# Changes to a minibinder against a Thermaceae thioredoxin domain-containing protein

Target sequence: MGRRSVGVVLAVLSLAATWAAKPGEKAPDFRLADAGGTPYTLASFKGKPVVITFWASWCTVCKAEFPKLHRLAQEYRVPFVVISREPRDTTQVVLSYMKAYPAFLPLVAAPGGDIPAAVADRFKVLGQPWTFVLDGEGRIVNLYAGRVEVEAIRDDLALAGYRGATP

Starting binder sequence: MSALKINLSPDIVFPPSDADGLYEMLIELLEENGMEDDPEAQRALREFRETGDIETGTDLFAYIAERVN

In silico complex, binder last:
Amino acid sequence: MGRRSVGVVLAVLSLAATWAAKPGEKAPDFRLADAGGTPYTLASFKGKPVVITFWASWCTVCKAEFPKLHRLAQEYRVPFVVISREPRDTTQVVLSYMKAYPAFLPLVAAPGGDIPAAVADRFKVLGQPWTFVLDGEGRIVNLYAGRVEVEAIRDDLALAGYRGATP
Amino acid sequence: MSALKINLSPDIVFPPSDADGLYEMLIELLEENGMEDDPEAQRALREFRETGDIETGTDLFAYIAERVN
């Protein structure tokens, strides 16, 4: 029963579609909090690399990768941040799930801060899992759209001057 | 200036709400990886534009990921 509306004018878009948050660029800033309410911004990680993975509670690919990522997080003394991009994932759902992964740093909504899903949009994340490795200056060393090989993250951390240290 | 490499995996989930953003990203990925003249990719891109079917877009993403890795 629906009718197609015919556009009167086809506009030629002169703007090139670009990814924000590409390798070599400064990551977008944010203000989120940990489970205890401690605020985090990019400046909170200055001086050391950080691994940021965007996920969703219903994402089976994400959850299948967490054990491997968590093992890597136990080997390094750098933050492995996880941020849910699903707007229906409450703070309680996220933190309850992350009890299985104590080496991760789950970041959630902060009072007066960002909504986690909006941070994912700012990073131009369009699916999950989606992983960024940042250097100590907040620049993107590499990004991974989809499942990531943990050796690739290990190599990125080595390039940033970090080796797997005893936990 | 060269395009920085982005690591792609076919093991990824795109929800339907990402369809418009995925379409724009697929155009950029094809350009950055020299695939704008790939006839399979162009057919899939047209189908995705016409239908908005997230599975068509996801399949094209996986097609690209398998060829650039």
């Amino acid at each position: 029963m629906g009718r197609r509306s015919v556009g009167v004018v086809l506009a030629v878009l002169s703007l090139a579609a670009t990814w924000a948050a590409k390798p070599g660029e400064k990551a977008p800033d944010f203000r989120l909090a940990d489970a205890g309410g401690t605020p985090y911004t990019l400046a909170s990680f200055k001086g050391k690399p950080v691994v940021i993975t965007f996920w969703a509670s219903w994402c089976t690919v994400c959850k299948a990768e967490f054990p491997k990522l968590h093992r890597l997080a136990q080997e390094y003394r750098v933050p492995f941040v996880v941020i849910s991009r699903e707007p229906r994932d409450t703070t309680q759902v996220v933190l309850s799930y992350m009890k299985a992964y104590p080496a991760f740093l789950p970041l959630v909504a902060a009072p007066g801060g960002d909504i986690p899903a909006a941070v994912a949009d700012r990073f131009k994340v369009l699916g999950q899992p989606w992983t960024f490795v940042l250097d100590g200056e907040g620049r993107i060393v590499n990004l991974y759209a989809g499942r990531v090989e943990v050796e690739a993250i290990r190599d990125d951390l080595a390039l940033a001057g970090y080796r797997g240290a005893t936990p | 200036m060269s395009a920085l490499k982005i690591n792609l995996s076919p093991d990824i989930v795109f929800p339907p709400s990402d369809a418009d953003g995925l379409y724009e990203m697929l155009i950029e990925l094809l350009e950055e990886n020299g695939m704008e003249d790939d006839p399979e990719a162009q057919r899939a891109l047209r189908e995705f534009r016409e239908t908005g079917d997230i599975e068509t877009g996801t399949d094209l993403f996986a097609y690209i990921a398998e060829r650039v890795n």

All structures and binding effects described here come from computation, not measurement.

## Round 1: Val13 to Met

Binder Val13, in a loop, packs on target Trp58 and forms backbone hydrogen bonds with target Gln128. Changing it to Met is predicted to enhance affinity. Met keeps these contacts and also reaches target Cys59 and Val61, probably because its longer, flexible chain covers more nonpolar surface. This variant becomes the incumbent, the best design so far and the basis for further changes.

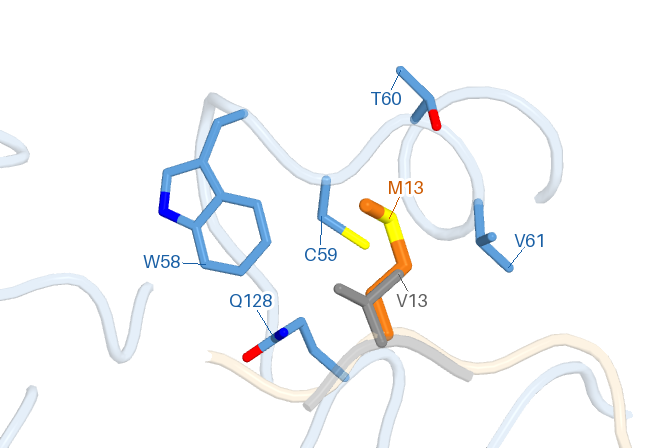
Val13 (gray) to Met (orange), with target Trp58, Cys59, Thr60, Val61 and Gln128 in blue. These views use one predicted model apiece and draw its polar contacts as dashes; the description keeps to bonds found in a majority of the models.

## Round 2: Met13 to Ala

Binder Met13, which lies against target Trp58, Cys59 and Val61, becomes Ala. The modelled variant is seemingly a weaker binder than the incumbent. Ala retains Trp58 and the backbone bonds but loses Cys59 and Val61, supporting the idea that reach matters here. Met stays.

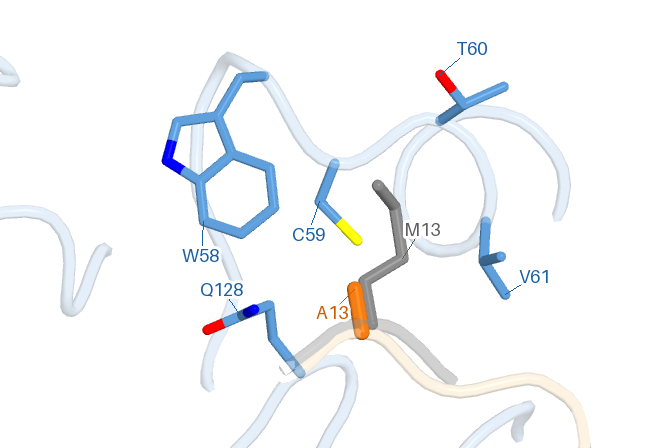
Met13 to Ala, with target Trp58, Cys59, Val61 and Gln128.

## Round 3: Leu4 to Asn

Binder Leu4, in the N-terminal loop, rests on target Pro23. The Asn variant is expected to bind about as well as the incumbent. Asn makes no steady target contact, so the original packing probably contributes little. The change is not kept.

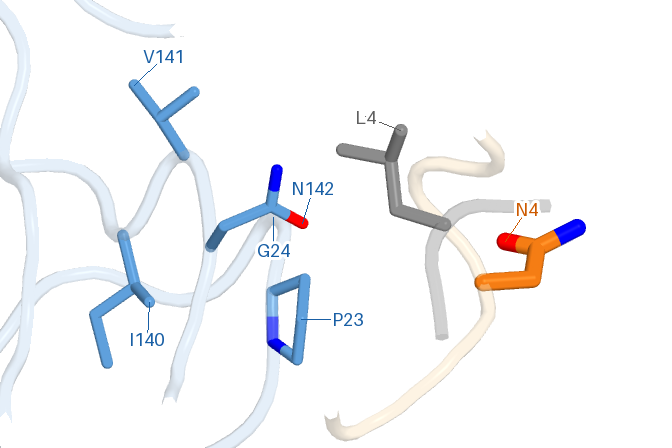
Leu4 to Asn, with target Pro23, Val141 and Asn142.

## Round 4: Leu22 to Ser

Binder Leu22, in the first helix, has no steady target contact. With Ser in its place, the predicted interaction is severely undermined, and no reliable binding arrangement emerges. Interface contacts do not explain this, but Leu may support the binder's own fold in a way that small, polar Ser cannot. The incumbent stands.

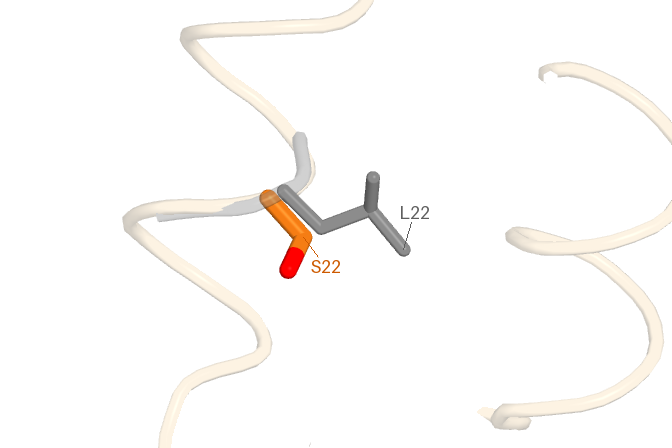
Leu22 to Ser, laid onto the earlier design's pose, with no target residue near enough to draw.

## Round 5: Asn7 to Val

Binder Asn7, on a strand, pairs its backbone with target Leu143 and Ala145, packs on Tyr144, and hydrogen-bonds through its side chain to Asn142 and Leu143. Val, placed in the incumbent, leaves predicted binding about where it was. The side-chain bonds disappear while the pairing and Tyr144 contact persist, suggesting that those bonds are dispensable. Asn stays.

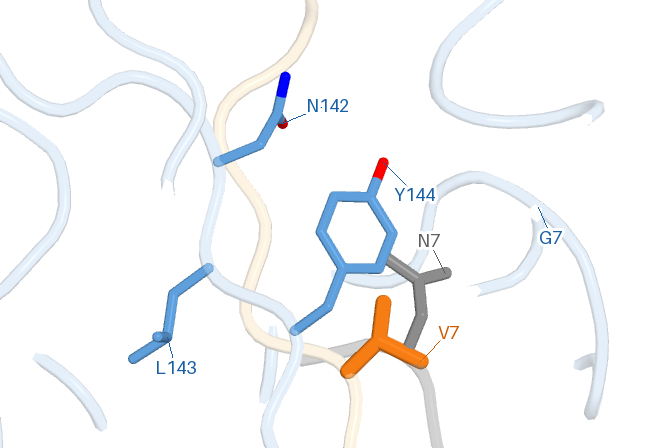
Asn7 to Val, with target Asn142, Leu143 and Tyr144.

## Round 6: Leu4 to Ile and Asn7 to Leu

Binder Leu4 touches target Pro23, and binder Asn7 lies along target Asn142 to Ala145. Changing them to Ile and Leu, respectively, is predicted to reduce affinity. Ile still touches Pro23, and Leu keeps the same contacts that Val did, so the contacts do not explain the decline. Neither change can be singled out, and both are dropped.

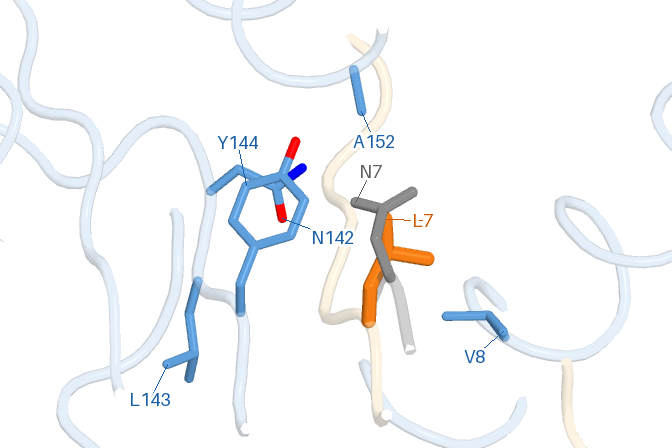
Asn7 to Leu, with target Asn142, Leu143 and Tyr144.

## Round 7: Phe14 to Met

Binder Phe14, a loop residue lying on target Leu126 and Gly127, becomes Met. In the model, this variant appears to be a far weaker binder, with no dependable placement on the target. A flat, rigid ring may fit against this target loop better than a flexible chain does. Phe stays.

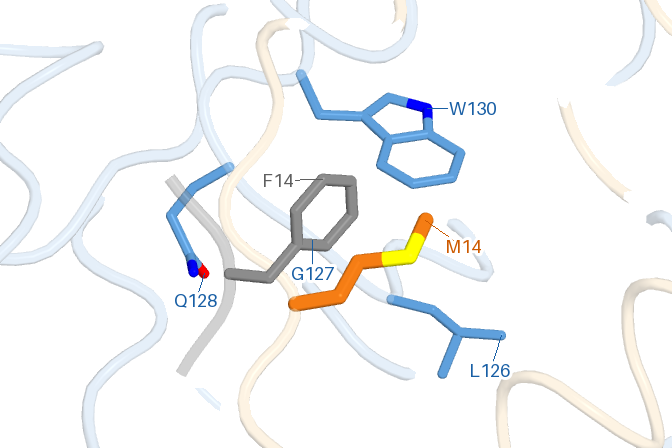
Phe14 to Met, with target Leu126, Gly127, Gln128 and Trp130.

## Round 8: Phe14 to Trp and Glu28 to Pro

Binder Phe14 covers target Leu126 and Gly127, while binder Glu28, in the first helix, has no steady contact in the incumbent. The variant with Trp14 and Pro28 is predicted to bind worse. Trp keeps the old contacts and adds target Trp130, and Pro touches target Leu15. Proline may disturb the helix, or the larger ring may fit poorly, but the round cannot separate the two. Neither is kept.

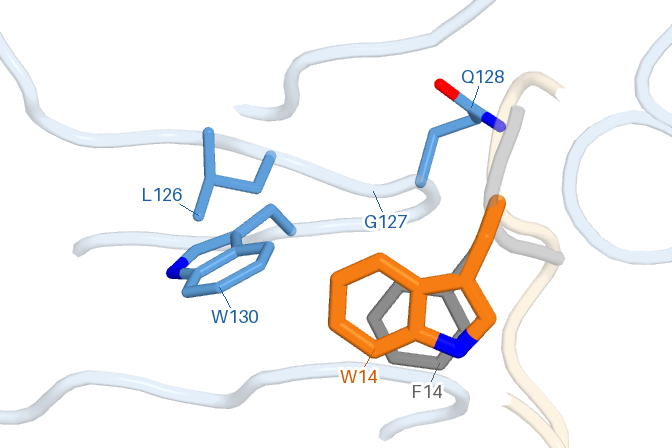
Phe14 to Trp, with target Leu126, Gly127, Gln128 and Trp130.

## Round 9: Ile6 to Arg

Binder Ile6, just before the strand, packs on target Leu143. With Arg there, the computed interaction is essentially undisturbed. Arg lies against target Trp19 instead, so its long aliphatic stem may replace one packing contact with another. The incumbent keeps Ile.

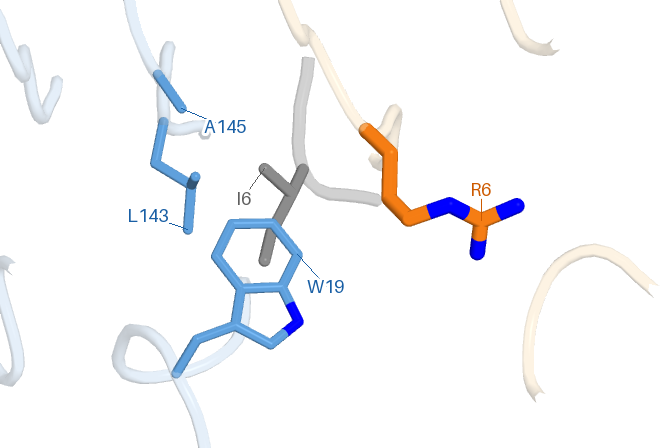
Ile6 to Arg, with target Trp19, Leu143 and Ala145.

## Round 10: Asn7 to Tyr

Binder Asn7 hydrogen-bonds to target Asn142 and Leu143 alongside its strand pairing. Substituting Tyr leaves modelled binding roughly level with the incumbent. Tyr packs on target Asn142 and Tyr144, and binder Lys5 gains a backbone bond to target Leu143. Again the pairing survives, and it seems to matter more than the side-chain bonds. Asn stays.

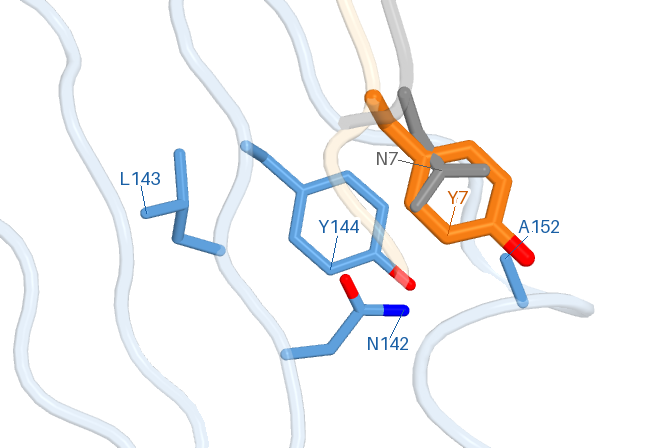
Asn7 to Tyr, with target Asn142, Leu143 and Tyr144.

## Round 11: Asp18 to Ile

Binder Asp18, in the first helix, forms a salt bridge with target Arg85 and packs on target Leu126. Changing it to Ile is predicted to reduce affinity sharply, and the complex cannot be modelled with confidence. A branched, nonpolar side chain probably suits the charged surroundings of Arg85 poorly. The change is dropped.

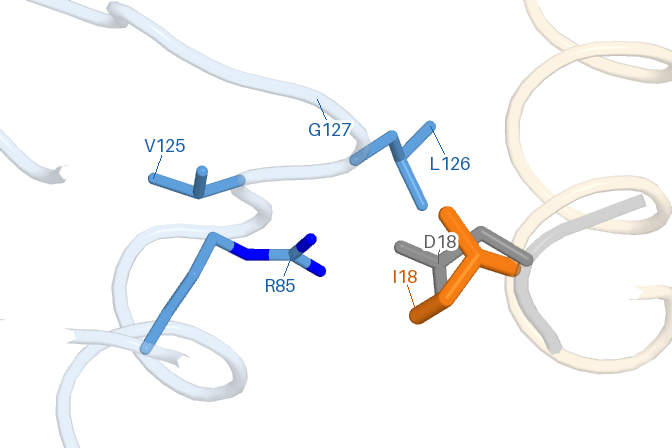
Asp18 to Ile, laid onto the earlier design's pose, with target Arg85, Val125, Leu126 and Gly127.

## Round 12: Ile12 to Phe and Gly21 to Ser

Binder Ile12, in a loop, sits against target Trp130, Ala145 and Gly146, while helical binder Gly21 only grazes target Leu126. Modelled with Phe12 and Ser21, the design is seemingly a much weaker binder and finds no convincing pose. Both changes add bulk, so either could crowd the interface. Neither is retained.

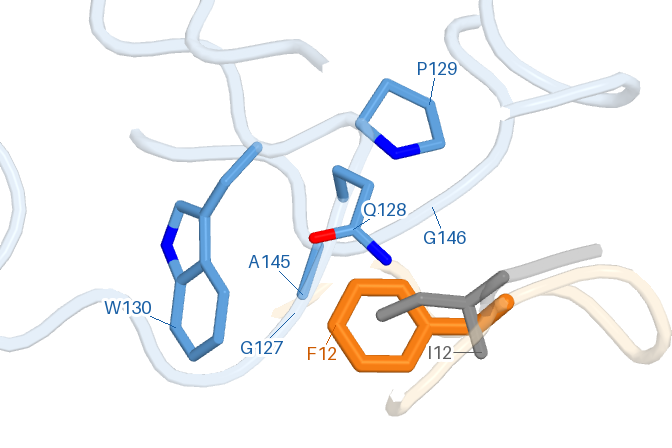
Ile12 to Phe, with target Gln128, Trp130, Ala145 and Gly146.

## Round 13: Leu4 to Phe

Binder Leu4, beside target Pro23, becomes Phe. The variant is predicted to bind about as well as the incumbent. The ring keeps Pro23 and adds target Val141 without evident benefit, again suggesting that packing here counts for little. Leu stays.

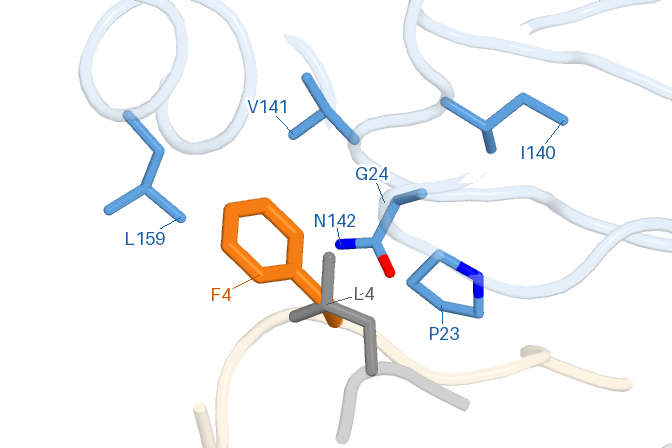
Leu4 to Phe, with target Pro23, Val141 and Asn142.

## Round 14: Leu8 to Val

Binder Leu8, on the strand, makes only glancing contact with target Ala145. Shortening it to Val leaves the predicted interaction largely undisturbed. Val is similarly marginal, so this side chain probably does little at the interface. The incumbent is unchanged.

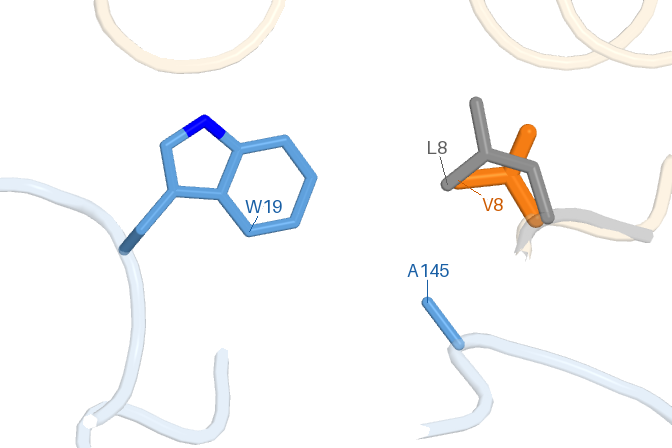
Leu8 to Val, with target Trp19 and Ala145.

## Round 15: Leu4 to Pro and Ser9 to Ala

Binder Leu4 touches target Pro23, and binder Ser9, on the strand, pairs with the target Ala145 backbone and packs on Gly146 and Arg147. Pro4 and Ala9 together shift predicted binding unfavorably. All these contacts persist, so they offer no explanation. Proline's rigidity or the lost hydroxyl could be responsible, and both changes are dropped.

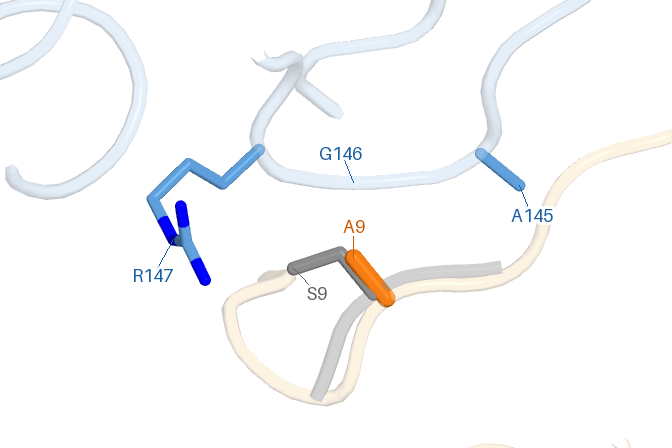
Ser9 to Ala, with target Ala145, Gly146 and Arg147.

## Round 16: Lys5 to Phe and Asp18 to Gln

Binder Lys5, in the N-terminal loop, brushes target Pro23, Asn142 and Leu143, while binder Asp18 bridges to target Arg85 and touches Leu126. Changing them to Phe and Gln, respectively, is predicted to enhance affinity. Phe only skims Pro23, Gln keeps Leu126 without the salt bridge, and binder Pro15 now packs on Arg85. Neither change can claim the gain alone, but the salt bridge appears dispensable, suggesting that Ile18 fares badly for reasons beyond lost charge. Both changes enter the incumbent.

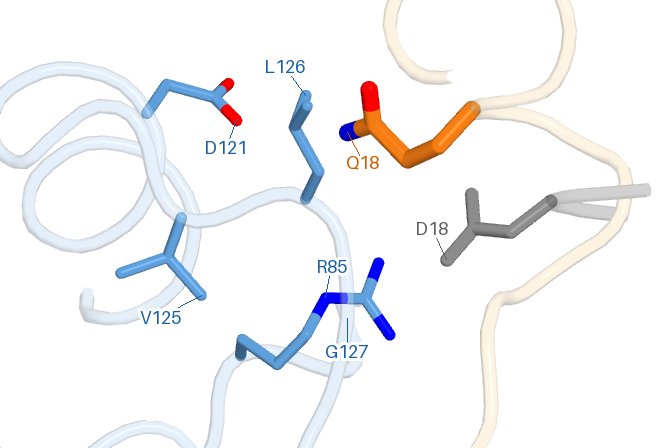
Asp18 to Gln, with target Arg85, Val125, Leu126 and Gly127.

## Round 17: Phe5 to Pro

Binder Phe5, in light contact with target Pro23, becomes Pro. The modelled variant seems no different as a binder. Pro packs on Pro23, and the result suggests that an aromatic ring is not required here. Phe stays.

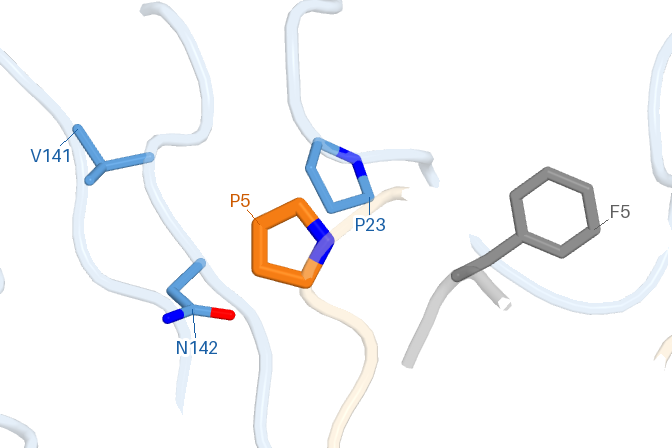
Phe5 to Pro, with the old binder laid onto the new pose beside target Pro23, Val141 and Asn142.

## Round 18: Pro15 to Ser

Binder Pro15, in the loop before the first helix, packs on target Trp58 and Arg85. The Ser variant is expected to bind better. Ser keeps only Trp58, but binder Met13 gains target Thr60, and binder Gln18 leaves target Leu126 to pack on Arg85 and hydrogen-bond to Gln128. A more flexible loop may let these neighbors settle against the target. The variant becomes the incumbent.

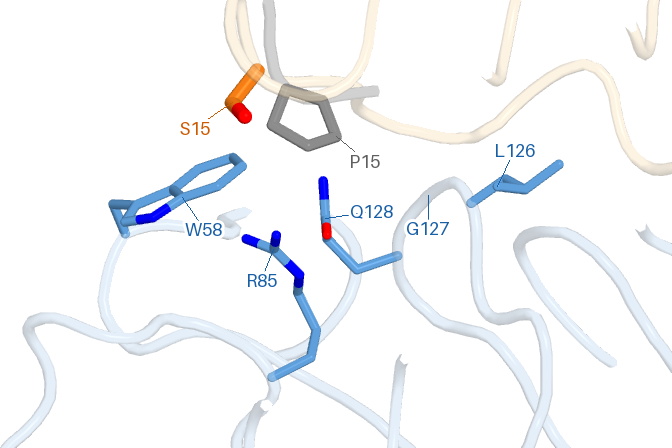
Pro15 to Ser, with target Trp58, Arg85 and Gln128.

## Round 19: Gln18 to Asp and Met25 to Phe

Binder Gln18 contacts target Arg85 and Gln128, and helical binder Met25 packs on target Trp19, Leu126 and Trp130. With Asp18 and Phe25, the predicted interaction is about the same. Asp restores the Arg85 salt bridge but loses Gln128, Phe keeps the contacts of Met, and binder Leu29 loses target Trp19. The changes may each be neutral or may offset one another. Neither is kept.

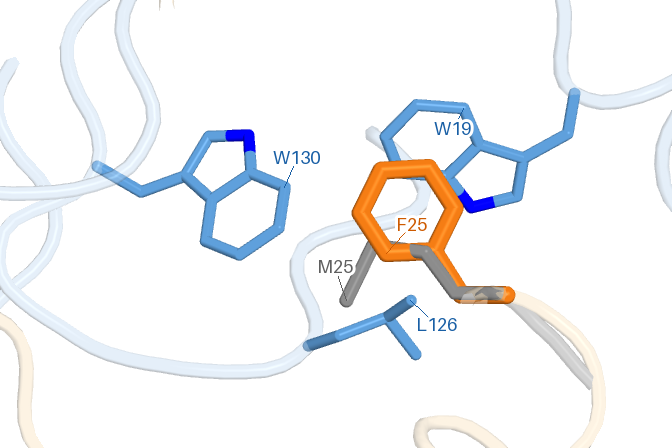
Met25 to Phe, with the old binder laid onto the new pose beside target Trp19, Leu126 and Trp130.

## The resulting design

The best design overall carries Lys5 to Phe, Val13 to Met, Pro15 to Ser and Asp18 to Gln. It is predicted to bind far better than the starting design, and its interface is modelled with confidence.

Final binder sequence: MSALFINLSPDIMFSPSQADGLYEMLIELLEENGMEDDPEAQRALREFRETGDIETGTDLFAYIAERVN

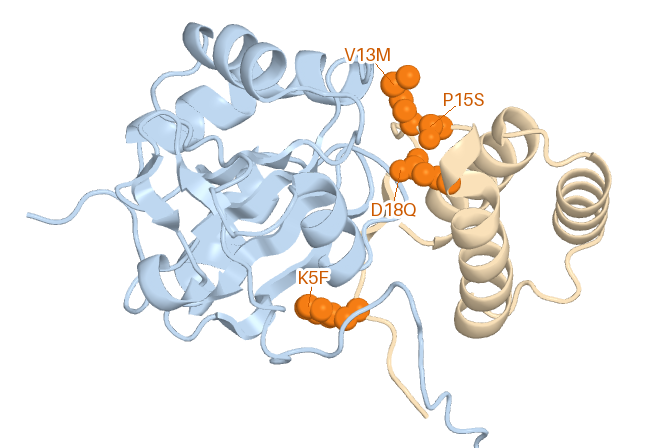
The final complex, with the target in pale blue, the binder in pale orange and the changed side chains as orange spheres.

## What the predictions favor

The predictions favor a binder whose backbone at positions 7, 9 and 11 pairs with target Leu143, Ala145 and Arg147, with binder Asp11 adding a salt bridge to Arg147. The following loop supplies close packing: binder Ile12 against target Trp130, Ala145 and Gly146, a long nonpolar Met13 across target Trp58 to Val61, and the Phe14 ring on target Leu126 and Gly127. Ser is favored over Pro at binder position 15.

In the helix, binder position 18 suits a polar side chain, Gln or Asp, near target Arg85. Binder Met25 and Leu29 provide hydrophobic cover for target Trp19. Binder positions 4 to 8 tolerate the single substitutions tried, though paired changes involving position 4 fare worse.

The predictions argue against a short side chain at binder position 13, Met at 14, Ile at 18 and Ser at 22, even though Leu22 makes no steady target contact. Added bulk at 12 and 21, and Trp14 with Pro28, are disfavored as pairs, with their individual effects unresolved.